User: The target is a Ner winged helix-turn-helix DNA-binding domain-containing protein from a BD1-7 clade bacterium.

Target sequence: MSKLETTHSPAEDWHPEDIKAEIRKRCGSVAALAQANGYEKPRTFLNVLRMKYPKVEAIIADAIGVPAAEIWPSRYQDPIKIRPLNHRSVA

Starting antibody Fv, numbered sequentially along each chain: VH: EVQLVESGGVLVKPGGSLKLSCAASGFTFSNYLMSWVRQTPEKRLEWVATILGFSGLKYYTDDVKGRFTVSRDNARNNLFLQMSHLRSEDTGIYYCSRINARIDIDFWGRGTTLTVSS VL: DIQMTQSPTSLSVSVGETVTITCRISENINNDLAWYQQKEGKSPQLLVYAASNLADGVPSRFSGSGSGTQYSLKINSLQSEDFGNYYCQHGYDISSTFGGGTKVEIK

Here is the predicted structure of the unmutated complex.
Amino acid sequence: MSKLETTHSPAEDWHPEDIKAEIRKRCGSVAALAQANGYEKPRTFLNVLRMKYPKVEAIIADAIGVPAAEIWPSRYQDPIKIRPLNHRSVA
Amino acid sequence: EVQLVESGGVLVKPGGSLKLSCAASGFTFSNYLMSWVRQTPEKRLEWVATILGFSGLKYYTDDVKGRFTVSRDNARNNLFLQMSHLRSEDTGIYYCSRINARIDIDFWGRGTTLTVSS
Amino acid sequence: DIQMTQSPTSLSVSVGETVTITCRISENINNDLAWYQQKEGKSPQLLVYAASNLADGVPSRFSGSGSGTQYSLKINSLQSEDFGNYYCQHGYDISSTFGGGTKVEIK
Repeated sequence: MSKLETTHSPAEDWHPEDIKAEIRKRCGSVAALAQANGYEKPRTFLNVLRMKYPKVEAIIADAIGVPAAEIWPSRYQDPIKIRPLNHRSVA
Repeated sequence: EVQLVESGGVLVKPGGSLKLSCAASGFTFSNYLMSWVRQTPEKRLEWVATILGFSGLKYYTDDVKGRFTVSRDNARNNLFLQMSHLRSEDTGIYYCSRINARIDIDFWGRGTTLTVSS
Repeated sequence: DIQMTQSPTSLSVSVGETVTITCRISENINNDLAWYQQKEGKSPQLLVYAASNLADGVPSRFSGSGSGTQYSLKINSLQSEDFGNYYCQHGYDISSTFGGGTKVEIK
């Protein structure tokens, strides 16, 4: 099946410091958000800033109030649609 | 004590609609992801929907998208599943499930039985 | 989408035997793998979470192992109360996908 390819680069993702800042604003700290979700330490939540983990991405997105695909476009490739390109595109 | 009590399962004709409810107690409801999981007559477990606790983001298995809506009322500790356009393959035991993100489902309700038959 | 294959589909065993159930997943799920036991007429109950951690109250004859794309549940010296259905489940991507189940029954 031939799909429309949607390609997003990591440059389009929110900066890790911006993600942490929004978590701190809404939840007090990354550690507090992690603890509210059963993780005694924030390591798993901090690791997701570098490596995908869709469940944890969904939890962070829920806490921030922004869809995960908007925070990390490069991790959410939509094979049916081409996303609007208003981010800083390298191409 | 943690309790999850489902209700609303009945016999329904194909094409019908039904709302399932789950009353939760004994824990801080808004801290948990909540889900509906159904068990088919063949004993397969099938995830149906999950709703997150903070903003209420909702996720569905493809089979039920457009037909089912999960919702929650954090003030009253209730989880709901609104179903429409029911099919015979929707028949099963519907479980309300509590999800701790590190553990996954750490508590299951007793289930409520939905039968979709002519 | 992430595919899960649980094997065997059924086992016929005697009390005292050792049982191993395997779950294979189509991609690495960061050990986000749980095992559930369902006895006749009951709801499922958690046995193992995060691949290898026993849930509270689960007898030590149960153990979980594995990583990456392959995981196992082991029951050493099976007891009469261990008959029933067993399911693996990953929670990696919010969709709680289950294995097809394994029926463990008395020989």

All structures and binding outcomes here are computed, with no experiment behind them.

What does heavy-chain Phe54Tyr do in the first trial?

Model: It is predicted to boost binding and becomes the template for what follows. In CDR-H2, phenylalanine rests against target Asp62 and Ala63, with its backbone hydrogen-bonded to Asp62. Tyrosine keeps all that and also reaches target Leu33, so the longer side chain may fill this helical surface better. Next door, heavy-chain Ser55 trades a side-chain hydrogen bond to Asp62 for one between backbones.

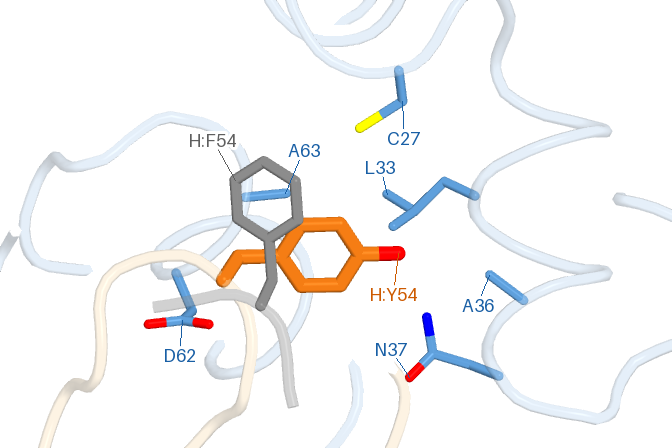
Heavy-chain Phe54Tyr near target Leu33, Asn37, Asp62 and Ala63, with the old side chain gray, the new one orange and target residues blue. Each close-up shows one of several predicted models, with close polar atoms joined by dashes; some don't hold up in repeat predictions, and the text doesn't count them.

User: What about heavy-chain Ser55Phe?

Model: This outperforms the template in silico and is carried forward. Serine's hydroxyl bond to the backbone of target Asp62 goes, but the bonds made by the loop's own backbone stay, and the ring extends from Asp62 to target Gly65. Covering a glycine, whose backbone lies exposed, plausibly repays the lost bond. Heavy-chain Arg102 also gains a hydrogen bond to target Gly38, and light-chain Ile94 meets target Ala58.

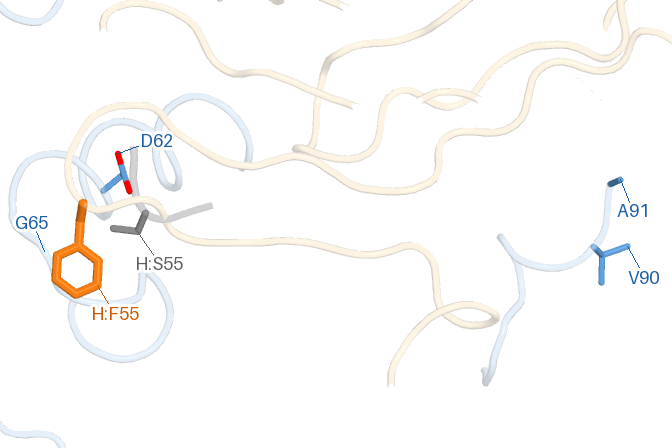
Heavy-chain Ser55Phe with target Asp62, Gly65, Val90 and Ala91.

User: How does light-chain Tyr92Thr fare?

Model: It is expected to hurt badly, so the template stands. This CDR-L3 tyrosine lies against target Tyr53 and Pro54, while its backbone bonds to that of target Lys55. The variant cannot be placed reliably on the target, leaving its contacts unknown. Threonine is probably too small to replace the ring.

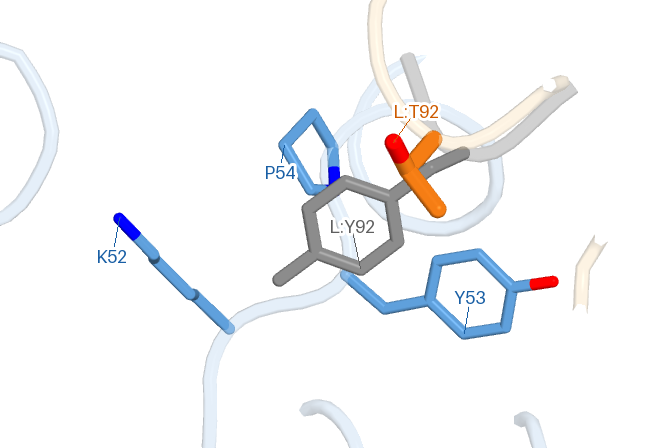
Light-chain Tyr92Thr, laid onto the template's pose, near target Lys52, Tyr53 and Pro54.

User: And heavy-chain Ala101Arg + light-chain Ile94Thr?

Model: The pair is predicted to diminish binding sharply and is dropped. Ala101 in CDR-H3 sits against target Asn37 and uses its backbone to bond with Asn37 and target Lys55, while Ile94 touches target Ala58. The variant's binding mode is too uncertain to read. Arginine might crowd the site, or threonine might weaken a nonpolar contact, but the effects cannot be separated.

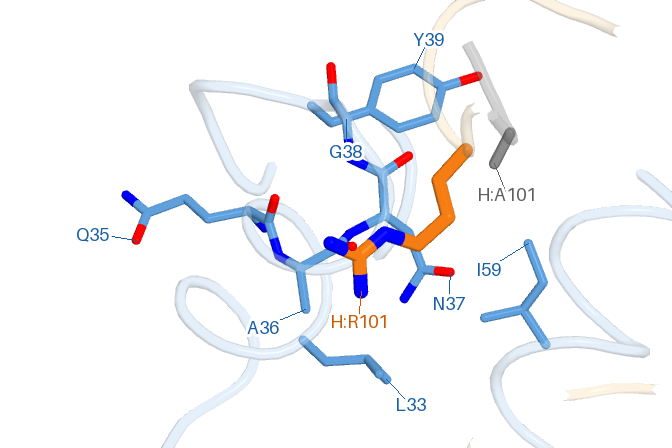
Heavy-chain Ala101Arg, laid onto the template's pose, near target Ala36, Asn37, Gly38 and Tyr39.

User: What happens with light-chain Ser95Gln?

Model: Predicted binding is essentially unchanged, and serine stays. Neither side chain makes a lasting contact with the target from this CDR-L3 position, which likely explains the indifference.

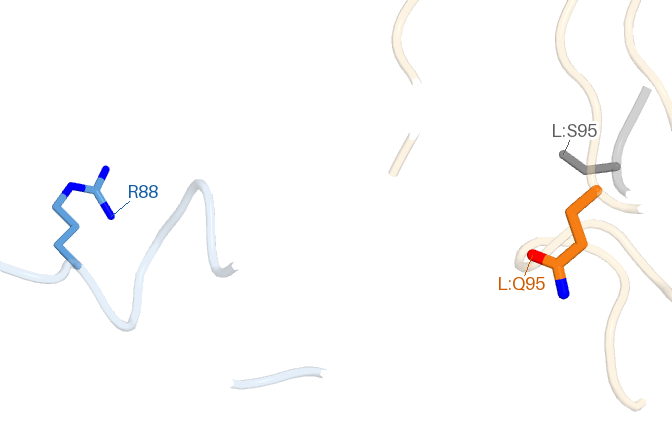
Light-chain Ser95Gln with target Arg88.

User: What comes of heavy-chain Gly53Leu + Leu57Phe?

Model: Together they are expected to help, and both enter the template. Gly53 only grazes target Asp62, whereas Leu53 bonds to it through its backbone. Phe57 keeps leucine's contacts with target Ala61 and Asp62, including a backbone hydrogen bond, and extends to target Gly65 and Val66. Heavy-chain Phe55 picks up target Ile64, though heavy-chain Leu33 and Leu52 lose target Ile59. A better grip on Asp62 and broader coverage past the helix end could both contribute, so neither substitution takes sole credit.

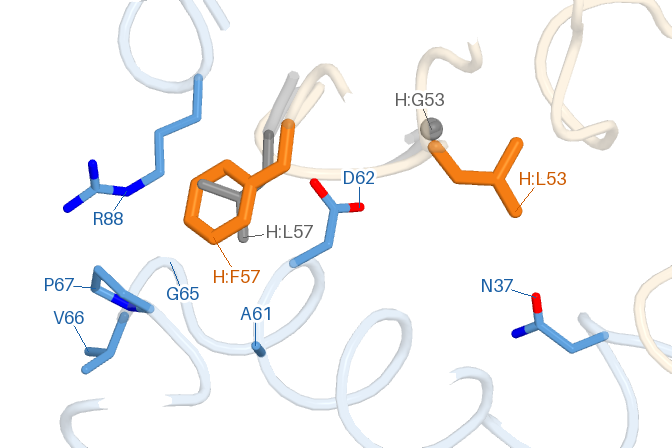
Heavy-chain Gly53Leu + Leu57Phe with target Asn37, Ala61, Asp62, Gly65 and Val66.

User: What is the effect of light-chain Asp32Leu?

Model: It underperforms in silico, so aspartate is retained. From CDR-L1, Asp32 forms a salt bridge with target Lys55 and both touches and hydrogen-bonds to target Tyr53. Leucine is similar in shape and still touches Tyr53, but can make neither polar interaction, the likely reason for the decline.

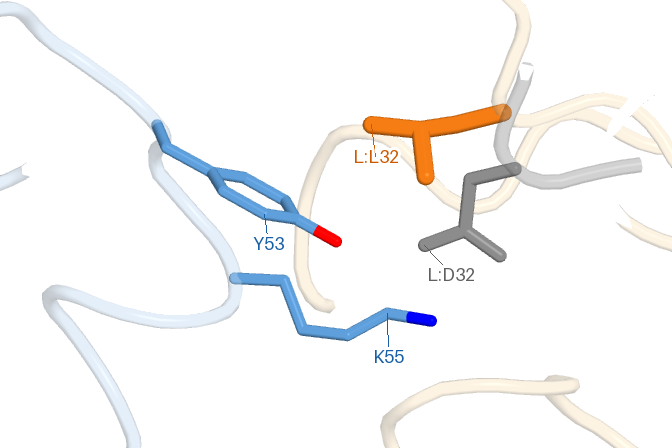
Light-chain Asp32Leu with target Tyr53 and Lys55.

User: How about heavy-chain Arg102Phe?

Model: It is expected neither to help nor to hurt, and is not adopted. Both side chains lie along target Gly38 and Tyr39, a loop facing CDR-H3. The variant adds a backbone bond with target Asn37, while light-chain Ile94 loses target Ala58. The positive charge seems dispensable if something bulky still covers this loop.

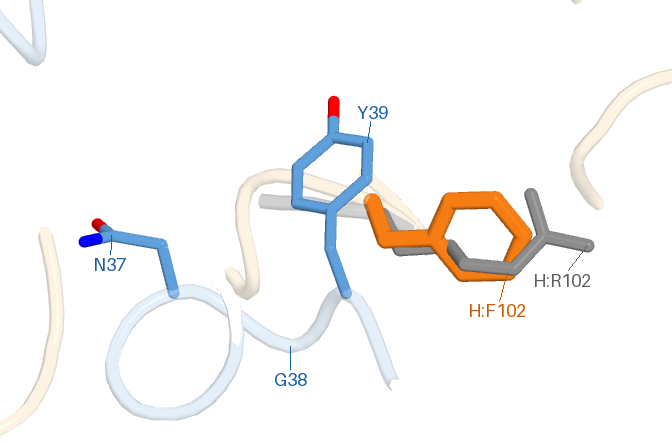
Heavy-chain Arg102Phe with target Asn37, Gly38 and Tyr39.

User: What does light-chain Tyr92Pro do?

Model: It is predicted to diminish binding greatly, and the template is kept. The backbone bond with target Lys55 survives, but tyrosine's contacts with target Tyr53 and Pro54 vanish, and light-chain Gly91 loses its own bond to Lys55. Proline may distort the loop, but the threonine result points to the missing ring as a shared cause.

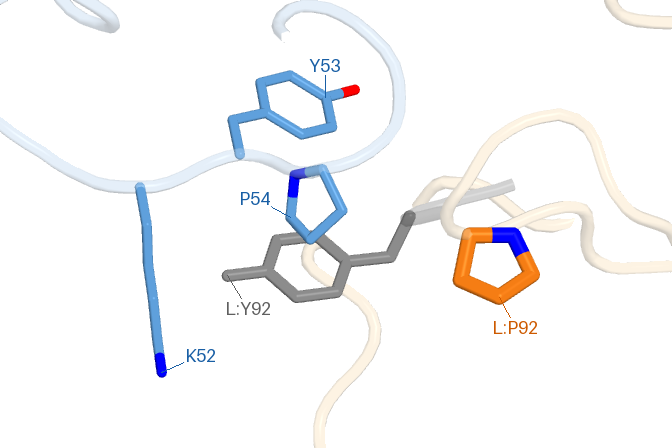
Light-chain Tyr92Pro with target Lys52, Tyr53 and Pro54.

User: And heavy-chain Gly56Leu?

Model: The variant is level with the template in silico, so glycine remains. Either residue bonds to target Asp62 through its backbone, and the leucine side chain finds no partner. Light-chain Ile94 slips off target Ala58 without apparent cost.

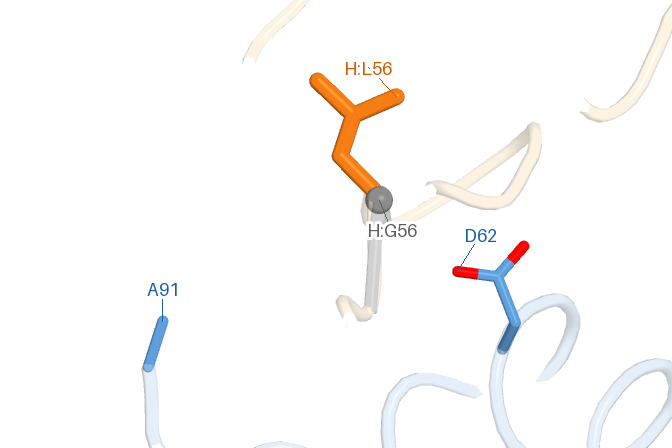
Heavy-chain Gly56Leu with target Asp62 and Ala91.

User: How does heavy-chain Leu52Arg + light-chain Asp93Tyr turn out?

Model: This combination underperforms by a wide margin in silico and is discarded. Arg52 keeps leucine's contacts with target Ala58 and Asp62 and adds target Ile59. Tyr93 touches target Pro54, as aspartate does, and adds a hydrogen bond to target Lys52. Heavy-chain Phe55 and Phe57 also gain contacts. However, target Lys55 loses its salt bridge to heavy-chain Asp104 and its bond to light-chain Gly91. Adding positive charge and removing negative charge near that lysine may unsettle it, though neither substitution is tested alone.

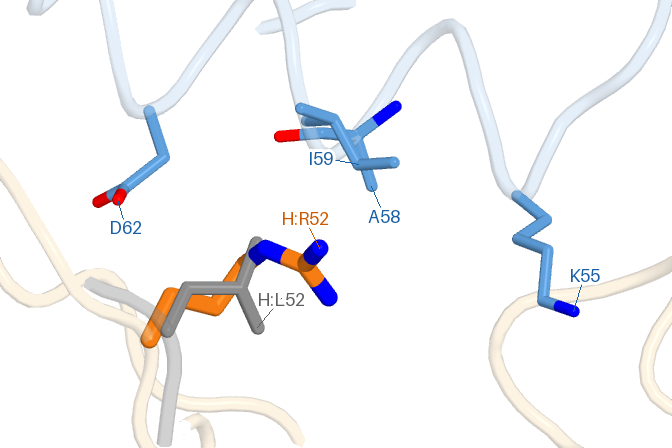
Heavy-chain Leu52Arg with target Lys55, Ala58, Ile59 and Asp62.

User: What about heavy-chain Gly56Tyr?

Model: No real change in binding is predicted, and it is set aside. The backbone bond to target Asp62 persists and heavy-chain Tyr59 settles against target Ala58, but the new ring gains no contact. As with leucine, position 56 appears to contribute through its backbone alone.

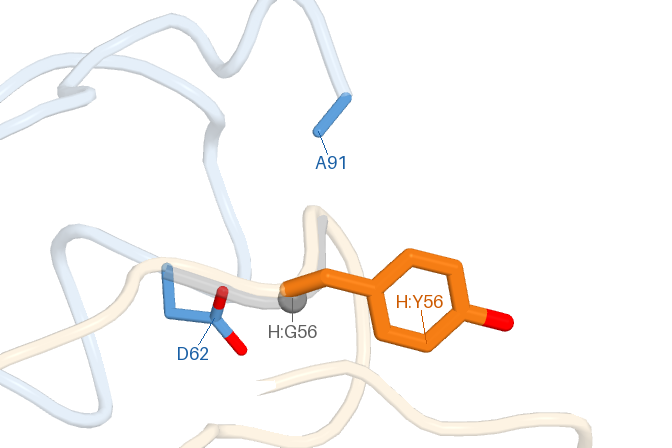
Heavy-chain Gly56Tyr with target Asp62 and Ala91.

User: What follows from heavy-chain Leu33Met + Phe55Trp?

Model: The pair performs about like the template in silico and is not kept. In CDR-H1, Leu33 merely brushes target Asn37, while methionine reaches target Ile59. Trp55 preserves the backbone bonds to target Asp62 and contact with Asp62 and target Gly65, but gives up the template phenylalanine's contacts with target Arg26, Ile64 and Ala91. A gain and a loss may cancel, or both may be minor.

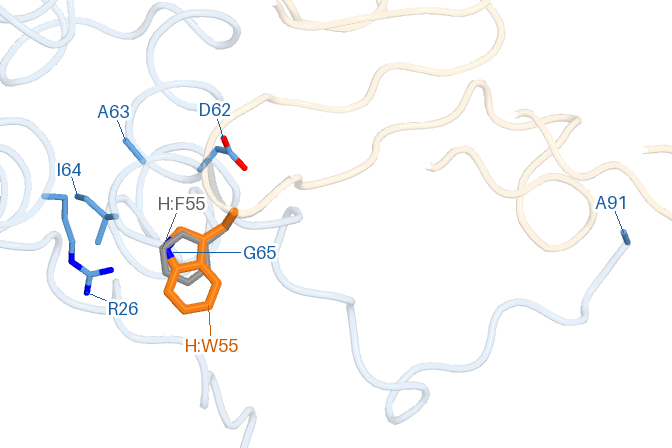
Heavy-chain Phe55Trp with target Arg26, Asp62, Ile64, Gly65 and Ala91.

User: And heavy-chain Asn31Gln?

Model: It is expected to make little difference, so asparagine stays. Both amides sit at the fringe of the interface in CDR-H1, scarcely reaching target Ala36. The salt bridge from heavy-chain Asp104 to target Lys55 disappears for no evident reason, suggesting that this link alone is not decisive.

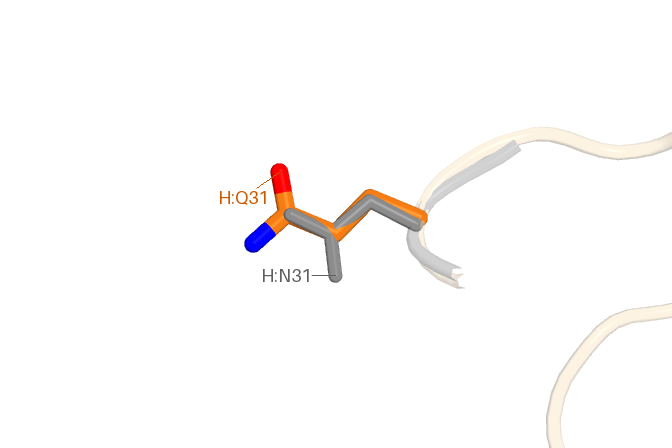
Heavy-chain Asn31Gln, with no target residue close enough to be drawn.

User: How does light-chain Gly91Met + Tyr92Ser do?

Model: It is expected to hurt severely, leaving the template as it is. Both positions keep their backbone bonds to target Lys55, and heavy-chain Phe55 gains target Ala63, but serine loses tyrosine's contacts with target Tyr53 and Pro54. Methionine adds no contact and may share the blame. Still, the result matches the other variants lacking that ring.

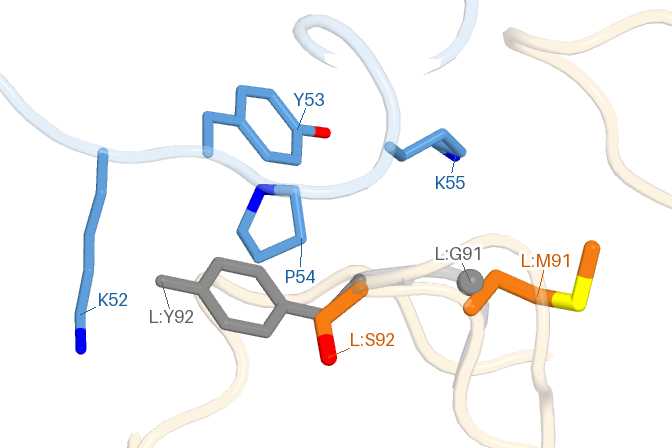
Light-chain Gly91Met + Tyr92Ser with target Lys52, Tyr53, Pro54 and Lys55.

User: What does heavy-chain Phe57Tyr change?

Model: Predicted binding holds about steady, and phenylalanine is retained. Tyrosine keeps the backbone bond to target Asp62 and covers the same target residues, Ala61, Asp62, Gly65 and Val66. Its hydroxyl adds hydrogen bonds to the backbone of Gly65 and Val66, but these may only replace bonds to water.

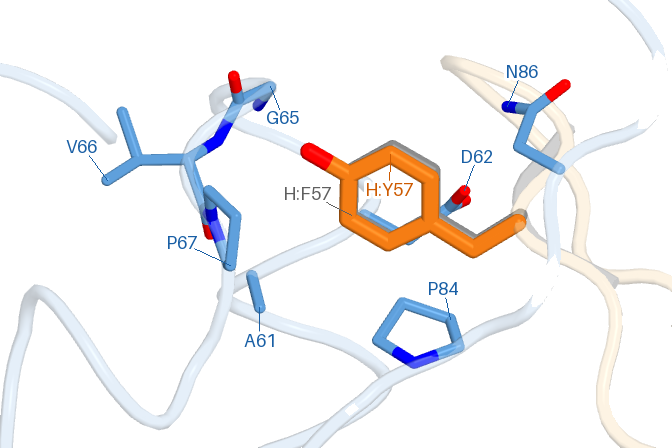
Heavy-chain Phe57Tyr with target Ala61, Asp62, Gly65 and Val66.

User: What about heavy-chain Lys58Tyr + Tyr59Val?

Model: The pair is predicted to diminish binding and is not carried forward. At the edge of CDR-H2, Lys58 only skims target Leu85, Arg88 and Val90, whereas Tyr58 lies against target His87 and Arg88. Position 59 swaps a glancing contact with target Ala58 for equally faint ones with target Arg83, Pro84 and Leu85. Heavy-chain Leu52 and Phe55 gain target Ile59 and Ala63, respectively. These contacts do not explain the decline.

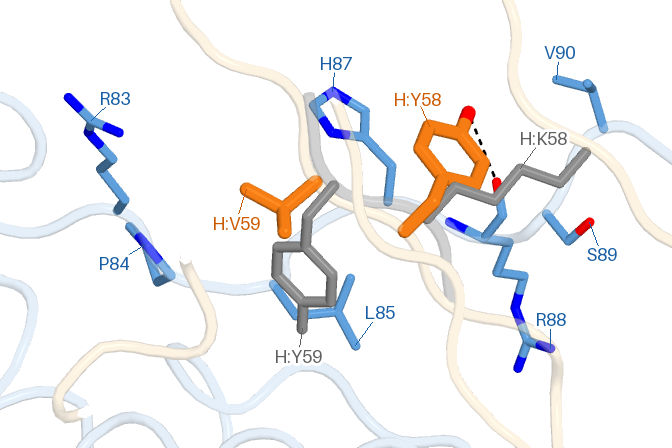
Heavy-chain Lys58Tyr + Tyr59Val with target Arg83, Pro84, Leu85, His87 and Arg88.

User: Which design is best overall, and what does this target want from a binder?

Model: The best carries heavy-chain Gly53Leu + Phe54Tyr + Ser55Phe + Leu57Phe with the light chain unchanged. It far outperforms the starting design in silico, and its interface is predicted with confidence.

Final sequence: VH: EVQLVESGGVLVKPGGSLKLSCAASGFTFSNYLMSWVRQTPEKRLEWVATILLYFGFKYYTDDVKGRFTVSRDNARNNLFLQMSHLRSEDTGIYYCSRINARIDIDFWGRGTTLTVSS VL: DIQMTQSPTSLSVSVGETVTITCRISENINNDLAWYQQKEGKSPQLLVYAASNLADGVPSRFSGSGSGTQYSLKINSLQSEDFGNYYCQHGYDISSTFGGGTKVEIK

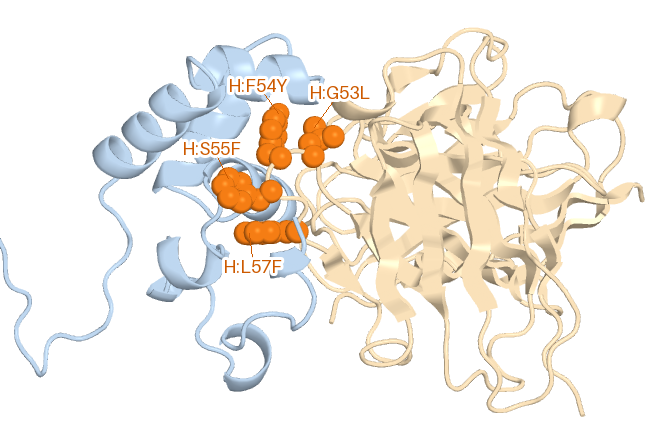
The whole final complex, with the target pale blue, the binder pale orange and side chains that differ from the start as orange spheres.

The predictions favor a binder that holds two sites. At target Asp62, the backbone of heavy-chain positions 53 to 57 supplies hydrogen bonds while aromatic rings cover the surroundings. Heavy-chain Tyr54 reaches target Leu33 and Ala63 and, in the final model, hydrogen-bonds to target Asn37. Heavy-chain Phe55 covers target Ile64 and Gly65, and phenylalanine or tyrosine at heavy-chain 57 covers target Ala61, Gly65 and Val66.

At target Tyr53, Pro54 and Lys55, the predictions favor the ring of light-chain Tyr92, the carboxylate of light-chain Asp32, and backbone bonds to the lysine from light-chain 91 and 92 and heavy-chain 101.

They argue against small residues at light-chain 92 and a nonpolar one at light-chain 32. Arginine at heavy-chain 52 or 101 and the changes at heavy-chain 58 and 59 are suspect, though seen only in pairs. The substitutions tried at heavy-chain 31, 56 and 102 and light-chain 95 offer no predicted gain, and added contacts do not by themselves mean stronger predicted binding.